# Mutations in an antibody Fv modelled against a nucleotidyltransferase family protein

## The starting design and its pose

The starting design is an antibody Fv that sits across a helix and the adjoining loop of its target, a nucleotidyltransferase family protein from Actinomycetes. All structures and binding effects described here are computed, not measured.

Target sequence: MPALAPRRSVEARALIEEHRDELEAVLRRYRASNARVFGSVVRGEATTTSDLDLLVELSEPLSLFELARLERDLSMILEVGVDVVPDSGLRHTVRARALAETVPL

Starting design: VH: QVQLVQSGAEVKKPGASVKVSCKASGYTFTNYSINWVRQATGQGLEWMGWIYAYNGLTGYAQKFQGRVTMTRNTSISTAYMELSSLRSEDTAVYYCARDISRYRAGKFAYWGQGTTVTVSS VL: QSVLTQPPSVSAAPGQKVTISCSGSSSNIGRGRVSWYQQLPGTAPKLLIYDNSKRPSGIPDRFSGSKSGTSATLGITGLQTGDEADYYCGTLDLGEDVTVVFGGGTKLTVL

Structure prediction before any mutation:
């Protein structure tokens, strides 16, 4: 019997709701919109070491260092690792699957 | 096939400037940043900064702030690093490098061949 | 002085295993993703490991990486004389600025 009710998935949702206004302010500062969660947190496979995967829309491409700053700022709020993937950054081969599993932030 | 080809070796006197070029091929130049990393003889790697080819935005390591300028020319897929007020401590091999992917920094999969800059009187 | 700490040298005989450590802090290895680079004499660095443990295409599986807390480890099994090189760890530092930091390098000798 798999024992995979990952504690981090539940904590991530609670932290998102608790800090929603602050998260949205950070996203807006980087001109990111339509943030959605995908990956292991949505599938219920996240562990205590799992990153939170966010898919975002960007009105202008960010440099990798700007993206790293966005990830850092979100991670500091949520106290977990955050990977931010722009919609344009999804590989064609995985795009349909990722979009099908997304849950709004 | 991603390639980064750098300009040739330079010999400079203290106080001069040097500008190293890095010509990219095999990928869409504007989708990525170019990073600059140097290595003095017998020493480790030292990151200098980045330029995002899309819009020219830069970030410099604090040590080089005020002395380094990174630019690019998108029409010829070329990035440049200029270091001014050269000192003997700036003698090193200078590399340009590109990240393996478009969306996570610090994973340099592609490197130029290096440009030796020698600063001596 | 390098931000990340590596032993200056390690050695082992052909066919053996060696590990190379990389020690950092909570703002870099603790939160970042670690890469490892091989530098053969007179050449540019070559990426061996990224995202703590992933291998780029063409890197044999006898090279491995792991991370725990603020430390990372490169493992090399089945040592060959062609593995003699300098090895560097690198990662983002997510402190006040976002920067790239490297270890000081480890010289591997195969005896």
């Amino acid at each position: 019997m798999p024992a995979l009710a990952p504690r981090r998935s539940v904590e991530a949702r609670a932290l998102i709701e608790e800090h929603r206004d602050e998260l949205e302010a950070v996203l807006r500062r980087y001109r990111a919109s339509n943030a959605r969660v995908f990956g292991s947190v949505v599938r219920g496979e996240a562990t205590t070491t799992s990153d939170l995967d966010l898919l975002v829309e960007l009105s202008e491409p960010l440099s990798l260092f700007e993206l790293a700053r966005l990830e850092r700022d979100l991670s500091m709020i949520l106290e977990v690792g955050v990977d931010v993937v722009p919609d344009s950054g999804l590989r064609h081969t995985v795009r349909a699957r990722a979009l099908a599993e997304t849950v709004p932030l | 096939q991603v390639q980064l080809v750098q300009s040739g070796a330079e010999v400079k006197k203290p106080g001069a400037s040097v500008k190293v070029s890095c010509k990219a091929s095999g990928y869409t130049f504007t989708n990525y940043s170019i990073n600059w990393v140097r290595q003095a003889t017998g020493q480790g790697l030292e990151w200098m900064g980045w330029i995002y080819a899309y819009n020219g935005l830069t970030g410099y390591a604090q040590k080089f702030q005020g002395r380094v300028t990174m630019t690019r020319n998108t029409s010829i897929s070329t990035a440049y690093m200029e270091l001014s007020s050269l000192r003997s401590e700036d003698t090193a091999v200078y590399y340009c490098a590109r990240d393996i992917s478009r969306y996570r920094a610090g994973k340099f999969a592609y490197w130029g061949q290096g440009t030796t800059v020698t600063v001596s009187s | 002085q390098s931000v990340l700490t590596q032993p200056p040298s390690v050695s082992a005989a052909p066919g053996q295993k060696v590990t190379i450590s990389c020690s950092g802090s909570s703002s870099n290895i603790g939160r970042g993703r670690v890469s490892w680079y091989q530098q053969l004499p007179g050449t540019a660095p070559k990426l061996l490991i990224y995202d703590n443990s992933k291998r780029p295409s063409g890197i044999p599986d006898r090279f491995s990486g792991s991370k725990s807390g603020t430390s990372a480890t490169l493992g090399i099994t089945g040592l060959q004389t062609g593995d003699e090189a300098d090895y560097y760890c690198g990662t983002l530092d997510l402190g006040e600025d976002v920067t790239v930091v490297f270890g000081g390098g480890t010289k591997l000798t195969v005896l």

HC and LC denote the binder's heavy and light chains, each numbered sequentially rather than by an antibody convention. Target Phe65, on the helix, is surrounded by HC Trp47, Trp50 and Ala105 and by LC Leu92, Val98 and Val100. CDR-H2 covers the preceding target loop, from Glu60 to Ser63, while CDR-L3 follows the helix to target Arg72. HC Arg104 and LC Arg33 both form salt bridges with target Asp83.

Each candidate carries one mutation and is compared with the template, the best design up to that point.

## The acidic patch around target Asp83

LC Arg33Lys is flagged as making little or no difference to predicted affinity. The CDR-L1 arginine forms salt bridges with target Asp51 and Asp83, and lysine keeps both. Either long, positively charged side chain appears to serve these carboxylates. The template retains arginine.

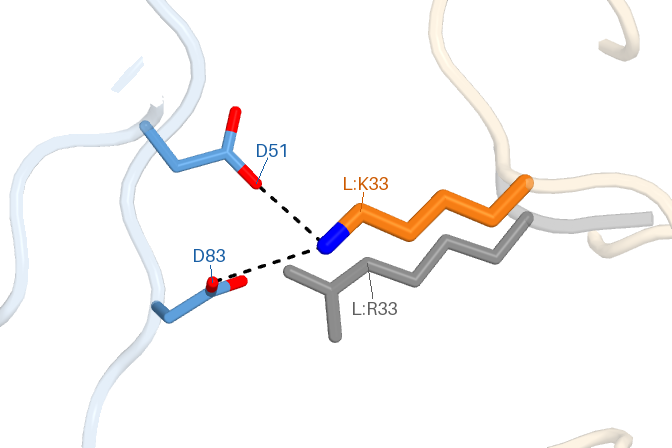
LC Arg33Lys beside target Asp51 and Asp83, with the old side chain in gray, the new one in orange and the target's residues in blue. The close-ups each come from a single predicted structure, whose polar contacts are dashed; the text follows the consensus of the predictions, so the two can differ.

## CDR-H2 and the loop entering the helix

HC Trp50Asp is computed to impair binding to the target severely. Tryptophan lies against target Ser63 and Phe65, whereas the aspartate candidate cannot be placed reliably. A small carboxylate probably leaves the phenyl ring poorly covered and brings charge into a largely nonpolar site. The mutation is dropped.

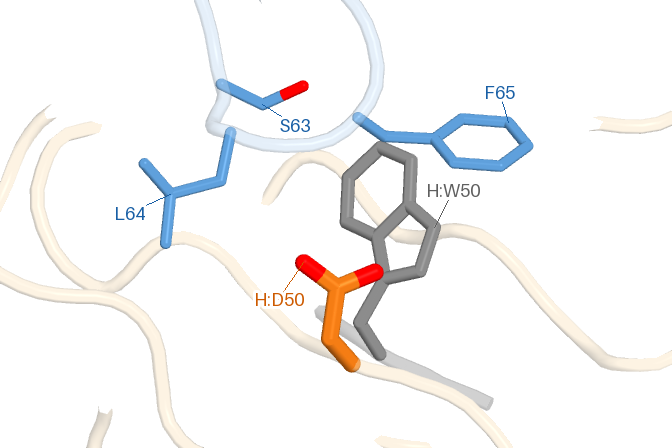
HC Trp50Asp with target Ser63, Leu64 and Phe65.

With HC Tyr52Pro, the binder is predicted to hold the target far more loosely. Tyrosine rests along target Pro61, Leu62 and Ser63 and hydrogen-bonds to the Leu62 backbone. No dependable pose emerges with proline, which offers neither an aromatic face nor a hydroxyl and may also distort CDR-H2. Tyrosine stays.

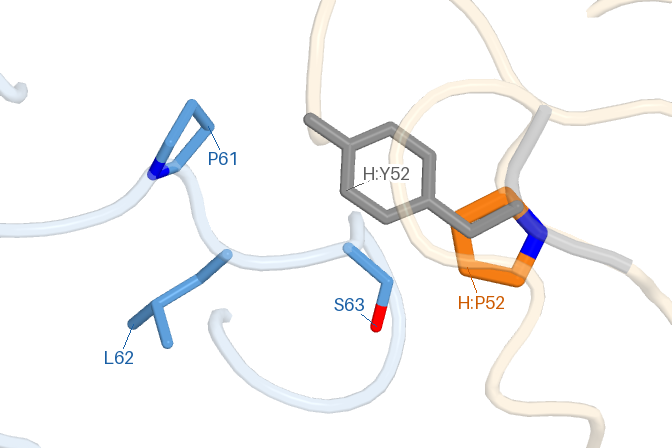
HC Tyr52Pro, laid onto the template's pose, with target Pro61, Leu62 and Ser63.

Carrying HC Tyr54Arg, the candidate is expected to be a weaker binder than the template. Tyrosine hydrogen-bonds to target Glu60 and leans on Pro61. Arginine could in principle pair with that glutamate, but its modelled placement is too uncertain to support such a contact. The fit of the aromatic ring against proline may matter more than a complementary charge, and tyrosine is retained.

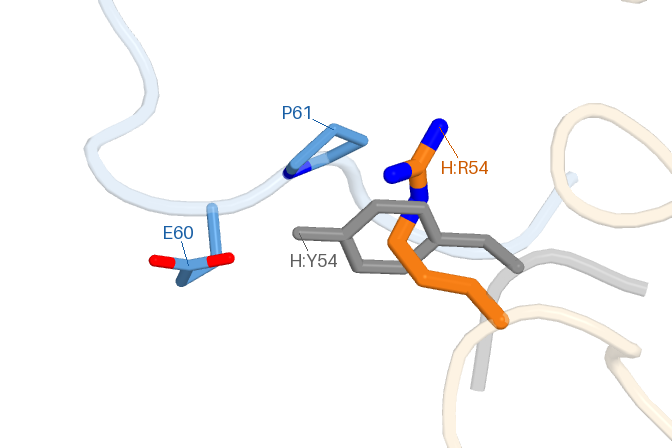
HC Tyr54Arg with target Glu60 and Pro61.

## The CDR3 loops along the helix

For LC Val98Trp, the predicted outcome is a large loss of affinity. In CDR-L3, valine fits against target Phe65 and Arg69, one helical turn apart. The tryptophan candidate has no trustworthy pose, plausibly because an indole is too bulky for the space between loop and helix. The template is unchanged.

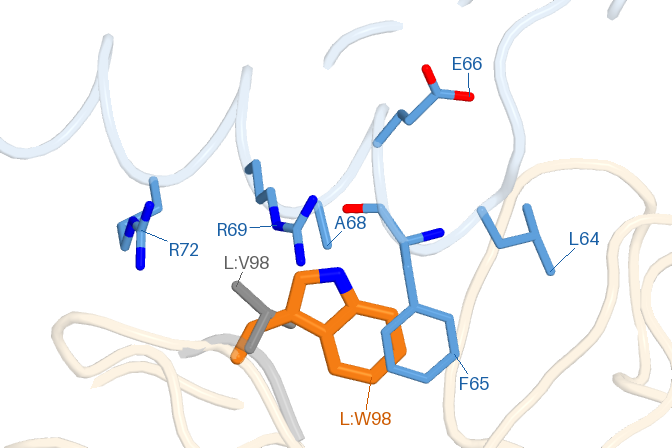
LC Val98Trp, laid onto the template's pose, with target residues including Phe65, Ala68 and Arg69.

LC Leu94Gln is flagged as a predicted affinity gain. Leucine simply lies against target Arg72; glutamine preserves that contact and adds a hydrogen bond to the backbone of target Ala68. Elsewhere, HC Arg104 gains a salt bridge with target Glu71, while HC Tyr103 leaves target Gly89 and LC Arg33 loses its bridge to target Asp51. A polar side chain may suit this charged stretch of helix better, although the simultaneous shifts prevent crediting any one contact. This candidate becomes the template.

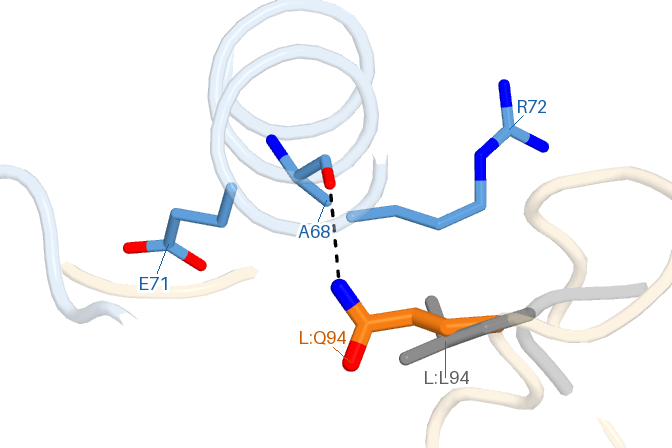
LC Leu94Gln with target Ala68, Glu71 and Arg72.

HC Ser101Asp is computed to improve binding to the target. Serine and aspartate alike only graze target Leu64 from CDR-H3, so direct contacts do not explain the result. Longer-range attraction to target Arg91 or an effect on loop shape is conceivable, but neither is established. The mutation joins LC Leu94Gln in the template.

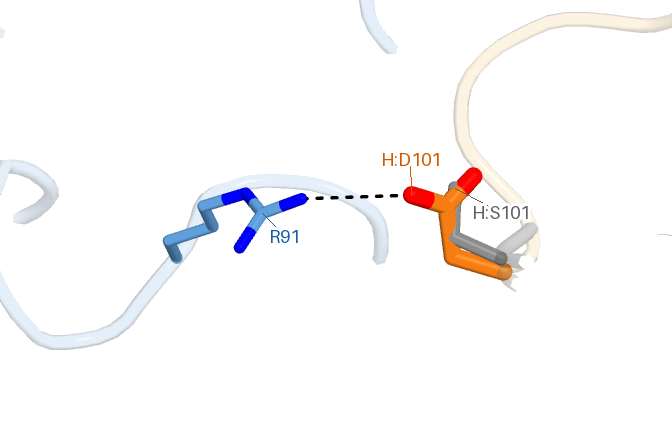
HC Ser101Asp with target Arg91.

## The helix face from target Phe65 to Arg72

With HC Trp50Phe, the binder is predicted to hold the target about as tightly as the template does. Phenylalanine gives up tryptophan's contact with target Ser63 but still meets Phe65. Set beside the aspartate result, this suggests that the position needs a nonpolar ring against target Phe65 and that a single ring suffices. Tryptophan remains in the template.

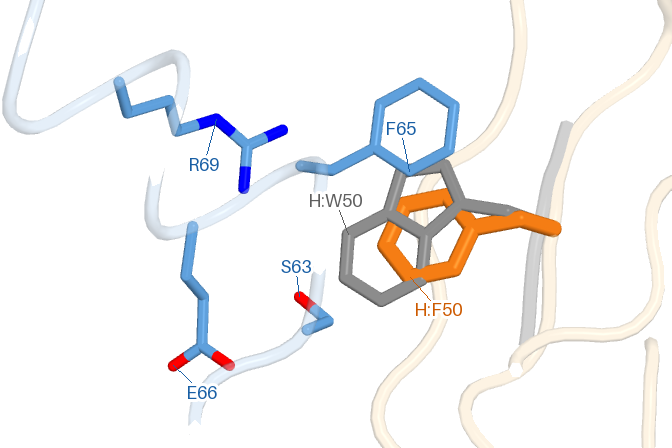
HC Trp50Phe with target Ser63, Phe65, Glu66 and Arg69.

Carrying LC Gln94Glu, the candidate is expected to bind much like the template. Glutamate stays against target Arg72 but lacks two hydrogen bonds that glutamine makes in this template, one to the target Ala68 backbone and one from its own backbone to Arg72. HC Tyr52 also loses contact with target Pro61. Those bonds thus look dispensable, and the advantage over leucine may lie in the polarity that glutamine and glutamate share. Glutamine is kept.

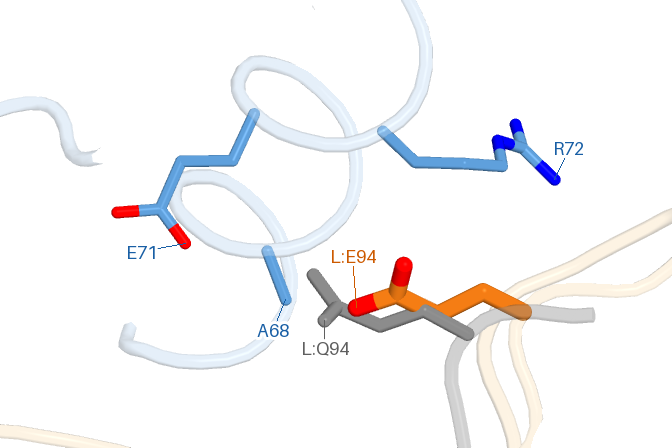
LC Gln94Glu with target Ala68, Glu71 and Arg72.

For LC Val98Lys, the predicted outcome is a steep fall in affinity. Valine here touches target Phe65, Ala68 and Arg69, while the lysine candidate yields no reliable arrangement. Lysine and tryptophan differ chemically but are both larger than valine, which points to limited room. A positive charge near target Arg69 may add to the penalty. Valine stays.

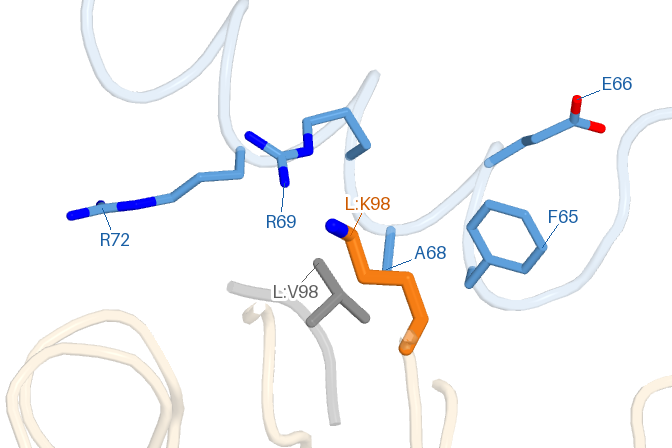
LC Val98Lys with target residues including Phe65, Ala68 and Arg69.

## The rim of the interface

HC Tyr103Trp is flagged as roughly neutral for predicted affinity. In the template this CDR-H3 tyrosine rests on target Arg91, whereas tryptophan settles against target Val85. One packing contact seems to compensate for the other, and the mutation is not carried forward.

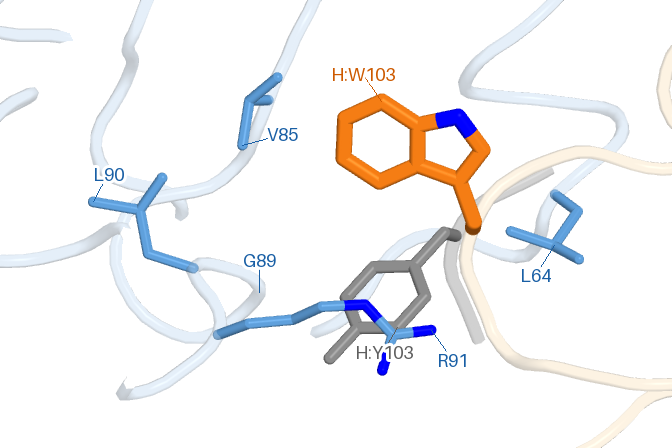
HC Tyr103Trp with target residues including Val85, Gly89 and Arg91.

LC Arg31Lys is computed to be a wash against this target. The CDR-L1 arginine only brushes target Glu71, Arg72 and Ser75, and lysine makes no persistent target contact. LC Gln94 also loses its hydrogen bond to the target Ala68 backbone, again suggesting that this bond contributes little by itself. The template keeps arginine.

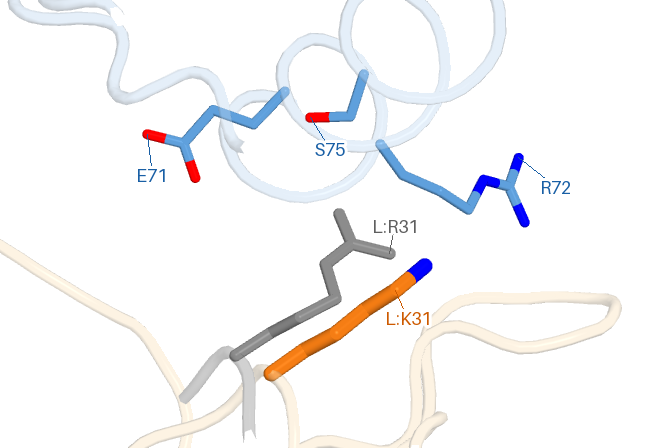
LC Arg31Lys with target Glu71, Arg72 and Ser75.

With LC Asp97Tyr, modelled binding is about as tight as the template's. Aspartate makes glancing contact with target Arg69, and tyrosine is similarly marginal at Arg72. Nearby, LC Gln94 gains packing against target Ala68 and a hydrogen bond to Glu71, while LC Val98 loses contact with target Phe65. These changes within CDR-L3 may cancel out. Aspartate is retained.

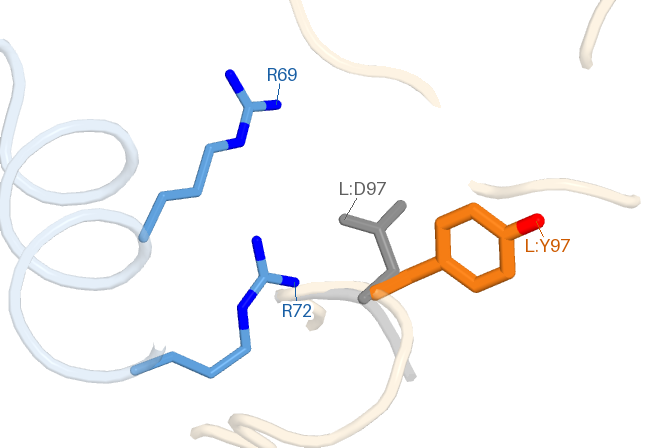
LC Asp97Tyr with target Arg69 and Arg72.

## The start of the helix at target Leu64

Carrying HC Ser33Asp, the candidate is expected to be a stronger binder than the template. The CDR-H1 serine scarcely reaches target Ser63; aspartate sits against it and hydrogen-bonds to the backbone of target Leu64. Backbone NH groups in the first turn of a helix lack partners within that helix, so the carboxylate probably helps by capping this end. The mutation enters the template.

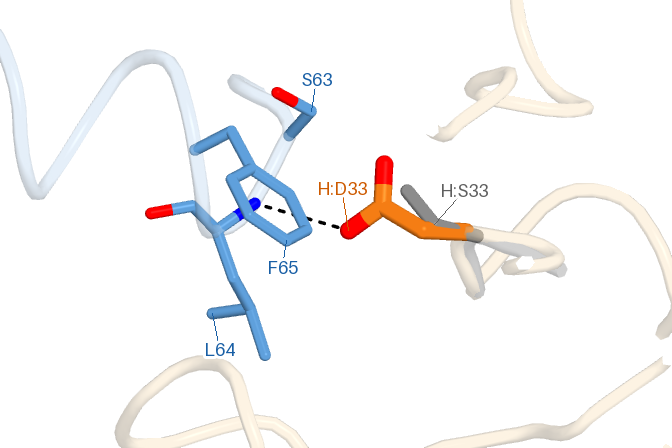
HC Ser33Asp with target Ser63, Leu64 and Phe65.

For HC Arg102Ile, the predicted outcome is essentially unchanged affinity. Both side chains make only faint contact with target Leu64. Exchanging a charged residue for a branched hydrocarbon presumably matters little because this CDR-H3 position hardly engages the target. Arginine stays.

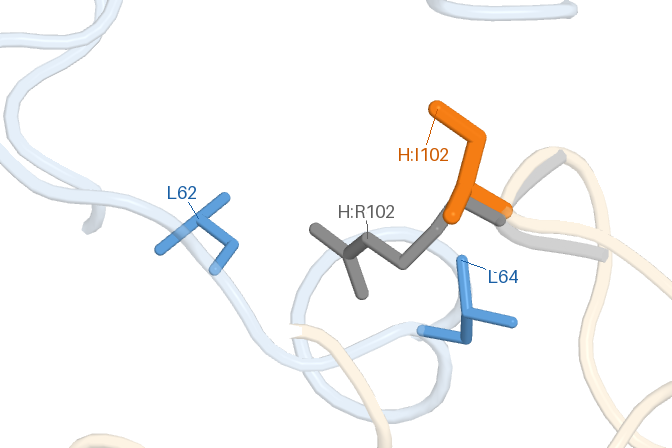
HC Arg102Ile with target Leu62 and Leu64.

## The whole interface

The best design of the series is LC Leu94Gln + HC Ser101Asp + HC Ser33Asp. It ranks far above the starting design in predicted binding, and its interface is modelled with confidence.

Final design: VH: QVQLVQSGAEVKKPGASVKVSCKASGYTFTNYDINWVRQATGQGLEWMGWIYAYNGLTGYAQKFQGRVTMTRNTSISTAYMELSSLRSEDTAVYYCARDIDRYRAGKFAYWGQGTTVTVSS VL: QSVLTQPPSVSAAPGQKVTISCSGSSSNIGRGRVSWYQQLPGTAPKLLIYDNSKRPSGIPDRFSGSKSGTSATLGITGLQTGDEADYYCGTLDQGEDVTVVFGGGTKLTVL

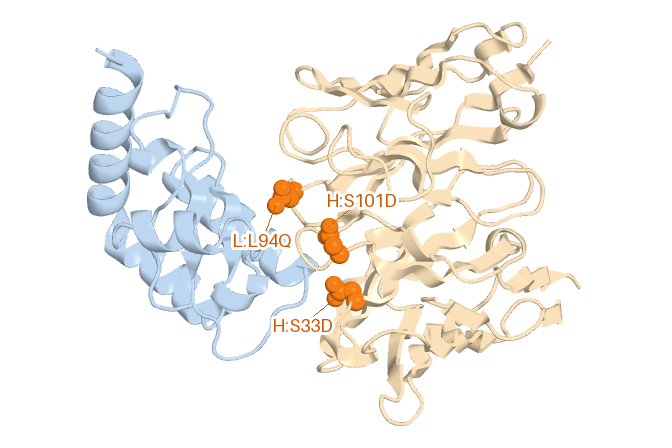
The whole final complex, with the target in pale blue, the binder in pale orange and the side chains that differ from the start as orange spheres.

The predictions favor a binder that surrounds target Phe65 with closely fitting, mostly nonpolar side chains. These include tryptophan or phenylalanine at HC position 50 and a compact valine at LC position 98. HC Trp47 and Ala105 and LC Leu92 and Val100 also line this site, though they are not varied here. Along the target loop from Glu60 to Ser63, the tyrosines at HC positions 52 and 54 supply both packing and hydrogen bonds.

Around that core, the predictions favor polar residues: aspartate at HC position 33 to meet the start of the helix, glutamine or glutamate at LC position 94 beside target Arg72, and aspartate at HC position 101 for reasons the contacts leave open. LC positions 31, 33 and 97 and HC positions 102 and 103 each tolerate the one alternative examined, without benefit. The changes to avoid, on these predictions, are a bulky or long charged side chain at LC position 98 and replacement of the CDR-H2 aromatics with unlike residues, especially aspartate at HC position 50 or proline at HC position 52.